User: The target is a DUF4402 domain-containing protein from Azospirillum.

Target sequence: MNAVKAGHFSFNNVASNNTSLEIISPSANIAGAIVRTAVLNLYGAGVVYLITGTSAPGAIGTGTSVLSSHYAPQASGMVIPYSIELPPGKGLWLRPEGTPAGGGIHVTYDLYSA

Starting minibinder: GPPLELSGPEFDPDKPGSPLAAVRDGVRYILNKAQDGSWVLLRFDKNDKLSKLAEYPASMSLKDIYAKVNEEAAKQ

Expert: Every structure and outcome here is computed, and no binding has been measured.

User: What happens with Pro16→Asp and Leu50→Asp in the binder?

Expert: The predicted effect is negative. Pro16 only grazes target Leu67 and Tyr82, but Leu50 rests against Gly46, Tyr71 and Gly98. The candidate cannot be placed reliably, perhaps because a carboxylate is costly to bury on that largely nonpolar patch. The starting sequence remains the working design.

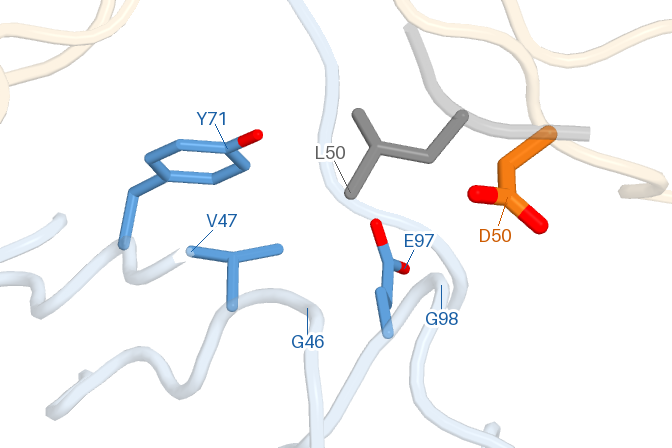
Leu50→Asp near target Gly46, Tyr71 and Gly98, with the old side chain gray, the new one orange and target residues blue. These views use one predicted model apiece and draw its polar contacts as dashes; a bond that most other predictions lack is treated as absent in the text.

User: And Leu42→Arg with Lys52→Arg?

Expert: This candidate is inferior by the score. Both original binder residues lean on target Tyr71, and Leu42 also meets Val47. With the arginines, the binding mode is uncertain. Lys52→Arg preserves charge, so replacing the hydrophobic leucine seems the likelier problem.

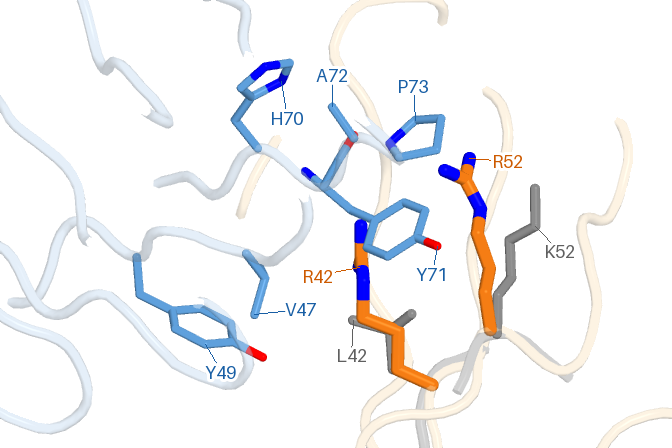
Leu42→Arg and Lys52→Arg near target Val47 and Tyr71, overlaid on the earlier pose.

User: What about Arg28→Asp, Leu50→Gln and Lys52→Leu?

Expert: Together they are predicted to weaken binding, and no dependable pose emerges. Binder Arg28 forms a salt bridge with target Glu97 and a hydrogen bond to the Ile60 backbone, so aspartate could turn attraction into repulsion. The other two substitutions both alter residues that touch Tyr71.

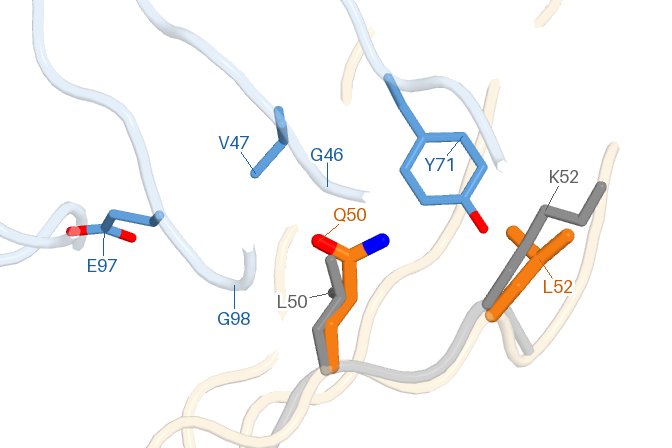
Leu50→Gln and Lys52→Leu near target Gly46 and Tyr71, overlaid on the earlier pose.

User: How do Gly17→Trp and Phe44→Asn fare?

Expert: The candidate is predicted to bind more weakly, with its placement unresolved. Binder Gly17 skims target Val66, Leu67 and Ser68, where tryptophan may not fit. Asparagine also offers much less nonpolar surface than the Phe44 ring, which covers target Val47 and Glu97.

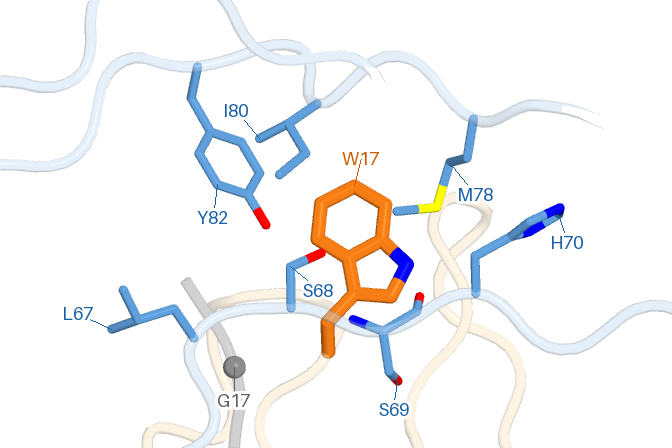
Gly17→Trp near target Leu67, Ser68 and Ser69, overlaid on the earlier pose.

User: Suppose we take Gln35→Ser and Phe44→Arg.

Expert: The pair is inferior by the score. Binder Gln35 touches target Met78, which serine may be too short to reach. Arginine at 44 could in principle pair with target Glu97, but it gives up the ring against Val47, and no convincing complex is predicted.

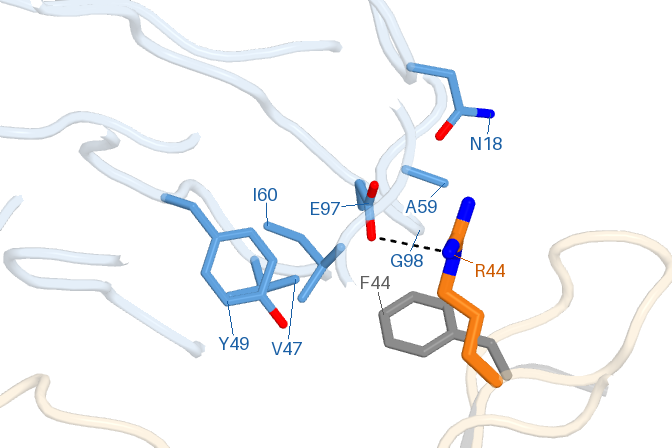
Phe44→Arg near target Val47, Glu97 and Gly98.

User: What do Pro16→Ile, Arg28→Tyr and Asn32→Tyr do?

Expert: Their predicted effect is negative, and the pose becomes unreliable. Binder Pro16 and Asn32 make only marginal contacts, the latter with target Val47, Tyr49 and Ser69. Tyrosine cannot reproduce Arg28's salt bridge to Glu97, though added bulk at 32 might also matter.

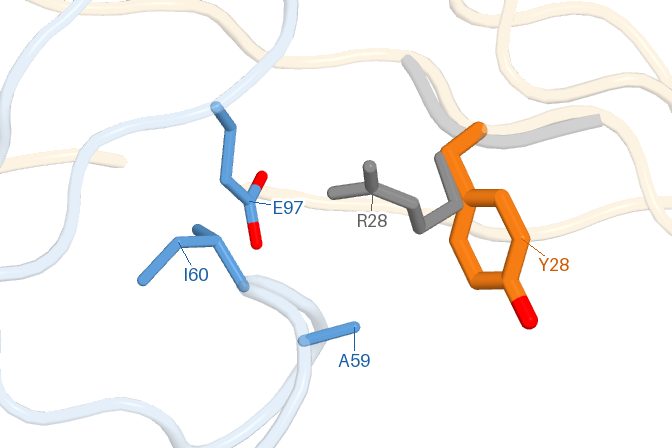
Arg28→Tyr near target Ala59, Ile60 and Glu97, overlaid on the earlier pose.

User: How about Glu10→Asp with Ser59→Asp?

Expert: This is predicted to strengthen binding greatly, and it becomes the working design. In a binder loop, Glu10 has no steady partner, whereas Asp10 sits against target Ser65 and hydrogen-bonds to it. The shorter side chain plausibly holds its carboxylate in a better place. Position 59 has no stable target contact either way, though an indirect contribution is possible. The gain comes despite losing binder Ile30's contact with Ile60 and binder Asp48's hydrogen bond to Asn18.

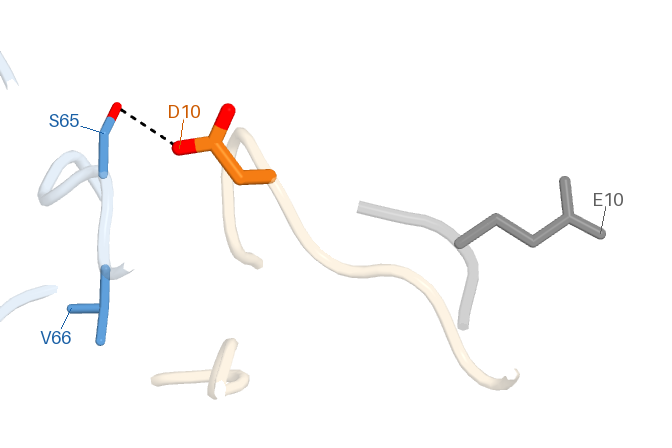
Glu10→Asp near target Ser65 and Val66, with the old binder overlaid on the new pose.

User: From there, what about Ser7→Arg, Leu42→Phe and Leu50→Ile?

Expert: The candidate is far inferior by the score and has no well-defined pose. Binder Ser7 just brushes target Thr62, while the leucines flank Tyr71. Both leucine replacements are hydrophobic, so shape may matter here, although Arg7 cannot be excluded as the cause.

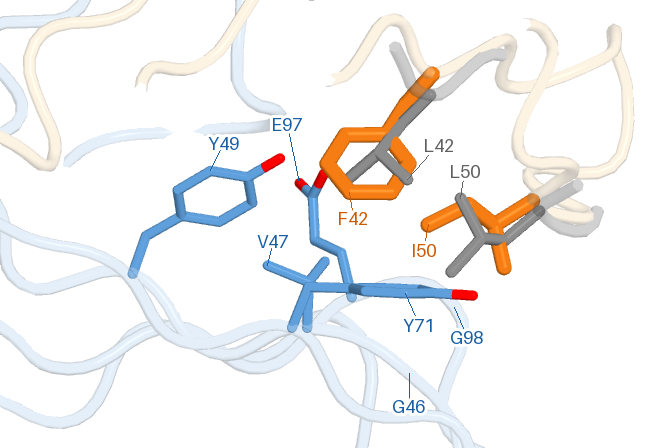
Leu50→Ile and Leu42→Phe near target Gly46, Val47 and Tyr71.

User: And Pro16→Val, Arg28→Gly and Gln35→Lys?

Expert: They are predicted to weaken binding greatly, leaving the binder's position in doubt. In the working design, Pro16 makes a backbone hydrogen bond to target Tyr82, and Gln35 touches Met78. Valine may loosen the loop at 16, while glycine removes the side chain that engages target Ile60 and Glu97.

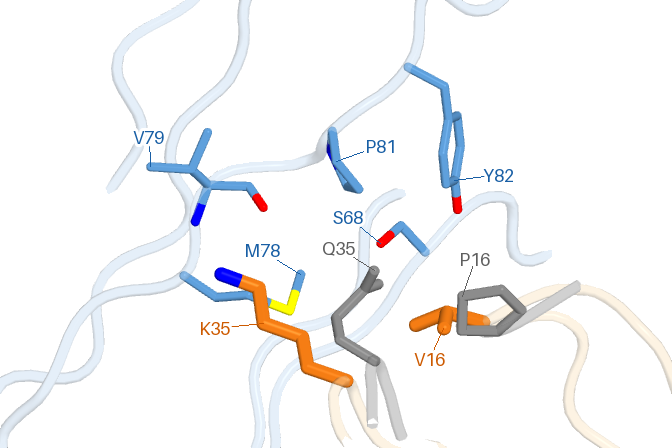
Gln35→Lys and Pro16→Val near target Met78, Pro81 and Tyr82, overlaid on the earlier pose.

User: What comes of Ser7→Lys, Ala21→Leu and Leu42→Val?

Expert: The predicted effect is strongly negative. Binder Lys7 grazes target Thr62 just as serine does. Leu21 loses alanine's fit against Gly61 and Thr62, and Val42 keeps Tyr71 but no longer reaches Val47. One side chain may be too large and the other too short.

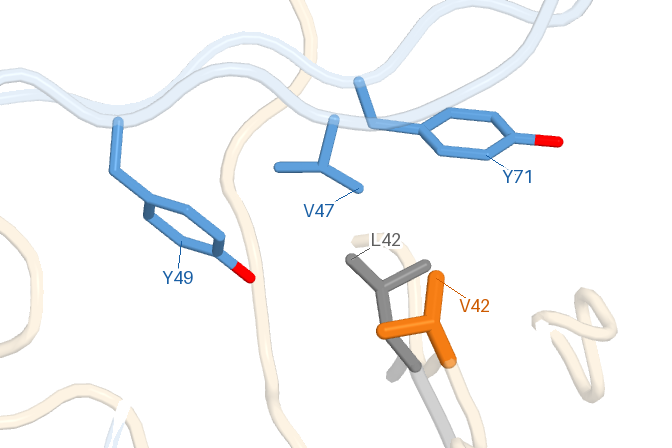
Leu42→Val near target Val47, Tyr49 and Tyr71.

User: What about Pro19→Ala, Asn32→His and Gln35→Glu?

Expert: This candidate is predicted to bind much more tightly and becomes the working design. Binder His32 keeps asparagine's hydrogen bond to target Ser69, and its ring adds packing against Ser69, His70 and Tyr71. Ala19 still touches Val66 and may suit its strand better than proline, while Glu35 still touches Met78.

Elsewhere in the binder, Ser7 gains a hydrogen bond to the Gly63 backbone, Lys15 meets Tyr82, and Asp10 shifts its packing from Ser65 to Leu67. No single substitution can be given the credit.

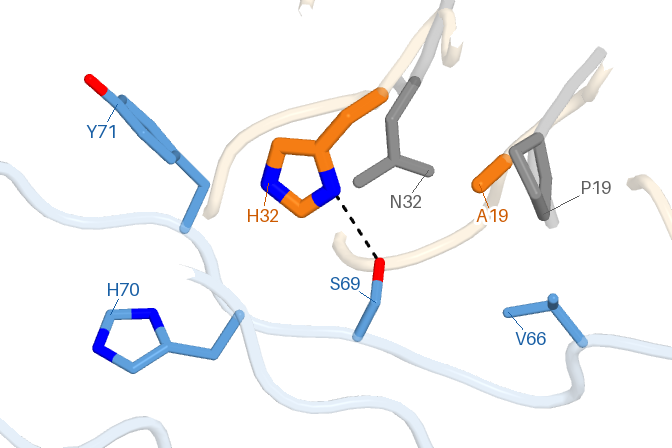
Asn32→His and Pro19→Ala near target Val66, Ser69, His70 and Tyr71.

User: How does Asp10→Val with Ala19→Trp compare?

Expert: It is far inferior by the score, and the complex cannot be modelled with confidence. Valine has no side-chain group to replace binder Asp10's hydrogen bond to target Ser65, and tryptophan may crowd the spot where Ala19 meets Val66.

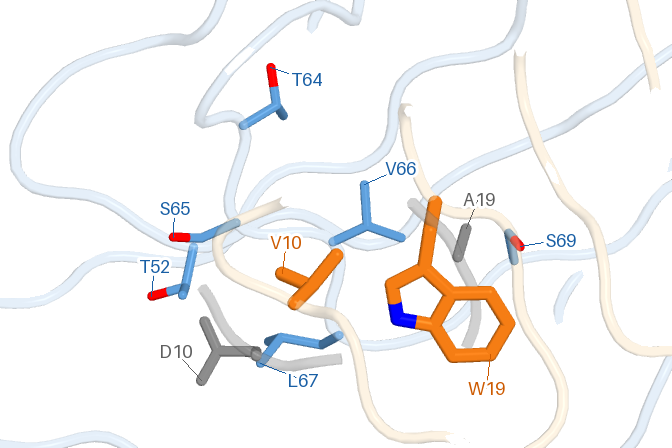
Asp10→Val and Ala19→Trp near target Ser65, Val66 and Leu67, overlaid on the earlier pose.

User: And Lys15→Trp with Ile30→Val?

Expert: The candidate is predicted to bind more weakly. Binder Trp15 lies against target Tyr82, as lysine does. Ile30 touches target Ile60 again in the working design, but the shorter valine only skims Ile60 and Tyr49. That looser fit could explain the decline.

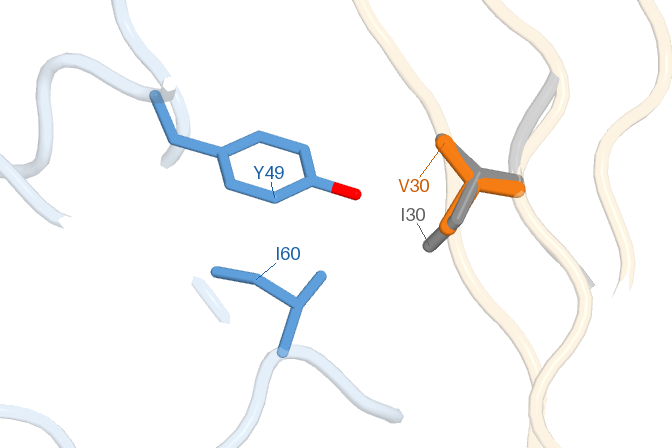
Ile30→Val near target Tyr49 and Ile60.

User: What do Gly17→Asp and His32→Tyr do?

Expert: They have a large negative predicted effect, with no trustworthy pose. Both original binder residues hydrogen-bond to target Ser69, Gly17 through its backbone. A charged side chain at 17 or a longer ring at 32 could disturb that close approach.

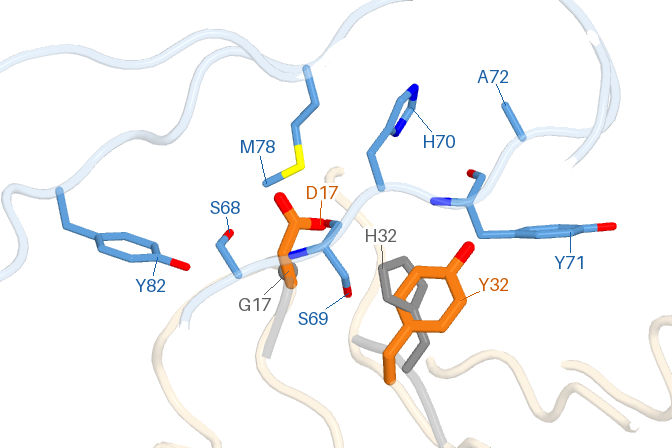
His32→Tyr and Gly17→Asp near target Ser69, His70 and Tyr71, overlaid on the earlier pose.

User: Consider Ser7→Thr, Ala21→Thr and Ile30→Phe.

Expert: The predicted effect is about neutral, so the working design stays. Binder Thr7 keeps the hydrogen bond to target Gly63. Thr21 adds contact with Ile60 and a hydrogen bond to the Gly61 backbone, Phe30 extends to Tyr49, Val66 and Ser69, and Arg28 gains packing with Ile60. These gains may be offset as binder Val23 loses its backbone hydrogen bond to Thr62 and His32 loses Tyr71.

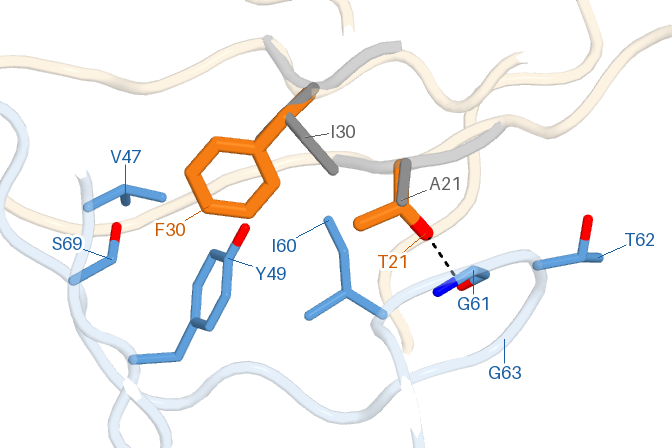
Ile30→Phe and Ala21→Thr near target Tyr49, Ile60, Gly61 and Ser69.

User: What about Pro9→Tyr, Val23→Asn and Arg28→His?

Expert: They are predicted to weaken binding substantially. Binder His28 keeps its contacts with target Ala59 and Ile60 but lacks the Glu97 salt bridge. Asn23 adds a hydrogen bond to Thr62 while giving up packing with Gly61. Tyr9 stays on Ser65 and trades Gly63 for Thr52 and Leu67, possibly displacing binder Asp10, which loses both Ser65 and Leu67. Binder Leu42 also loses Val47.

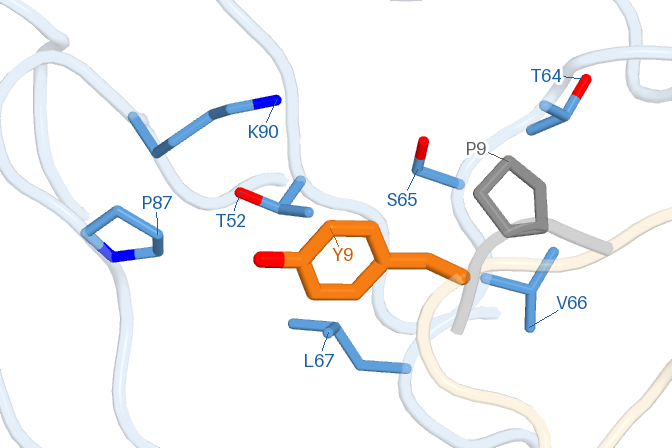
Pro9→Tyr near target Thr52, Ser65 and Leu67.

User: And Ser7→Gln, Gly17→Ser and Ala19→Ile?

Expert: This candidate is inferior by the score. Binder Ser17 keeps the backbone bonds to target Ser69, adds a side-chain bond, and touches Ser68 and Met78, while Ile19 still meets Val66. However, Gln7 swaps the Gly63 hydrogen bond for contact with Thr62. Binder Pro9 loses Ser65, Pro16 loses Pro81, and Asp10 shifts from Leu67 toward Ser65, so the larger residues may unsettle the loop.

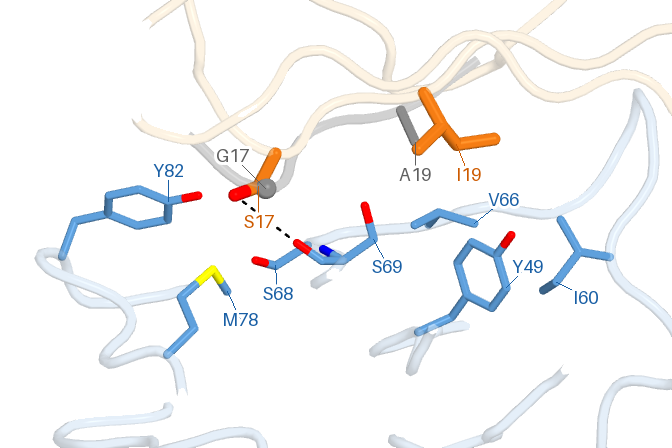
Gly17→Ser and Ala19→Ile near target Val66, Ser68, Ser69 and Met78.

User: How do Ser7→Thr and Leu42→Met fare?

Expert: The candidate is roughly level by the score, and the working design is unchanged. Binder Thr7 preserves the hydrogen bond to target Gly63, and Met42 touches both Val47 and Tyr71. Flexible, nonpolar methionine apparently fills the space much as leucine does.

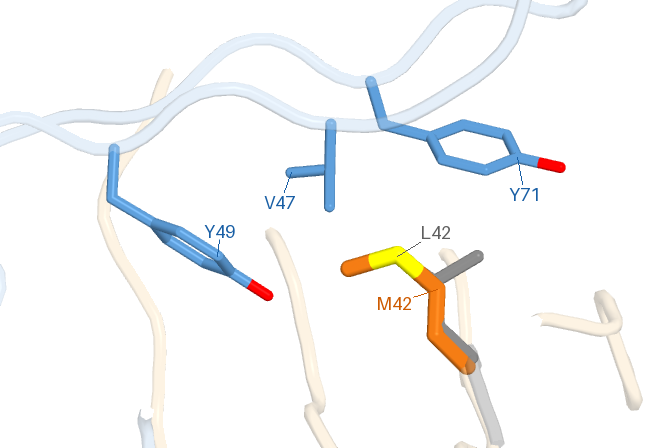
Leu42→Met near target Val47, Tyr49 and Tyr71.

User: Which design is best overall?

Expert: The one carrying Glu10→Asp, Pro19→Ala, Asn32→His, Gln35→Glu and Ser59→Asp. It is far superior to the start by the score, and its interface is confidently predicted.

Final sequence: GPPLELSGPDFDPDKPGSALAAVRDGVRYILHKAEDGSWVLLRFDKNDKLSKLAEYPADMSLKDIYAKVNEEAAKQ

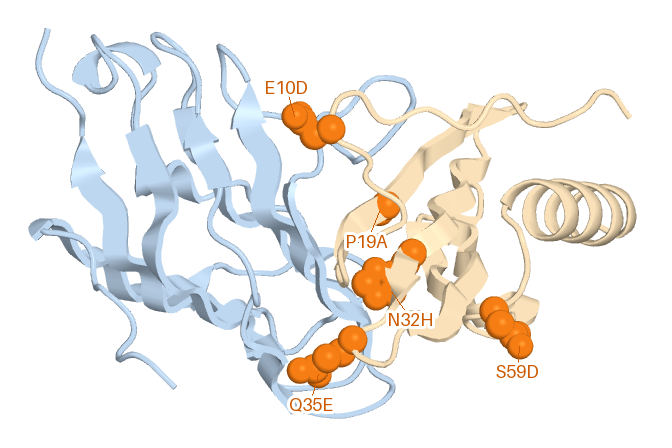
The whole final complex, with the target pale blue, the binder pale orange and side chains that differ from the start as orange spheres.

User: What does this target want from a binder?

Expert: The predictions favor a well-fitted hydrophobic surface over target Gly46, Val47, Tyr71 and Gly98, supplied by binder Leu or Met at 42, Phe44 and Leu50, with Val40 and Lys52 also against Tyr71. Binder position 30 seems to need more bulk than valine to cover target Ile60.

They also favor specific polar anchors: binder Arg28 for target Glu97 and the Ile60 backbone, Asp10 for Ser65, Ser or Thr at 7 for the Gly63 backbone, and His32 for Ser69. Small binder residues appear to suit close approaches, with Gly17 at target Ser69, Ala19 at Val66, and Ala or Thr at 21 against Gly61.

The predictions argue against replacing Arg28, putting polar or charged residues at binder positions 42, 44 or 50, and placing tryptophan at 17 or 19 or tyrosine at 32. Extra contacts are not enough when existing ones are lost. Because every candidate combines substitutions, these preferences for individual positions remain inferences.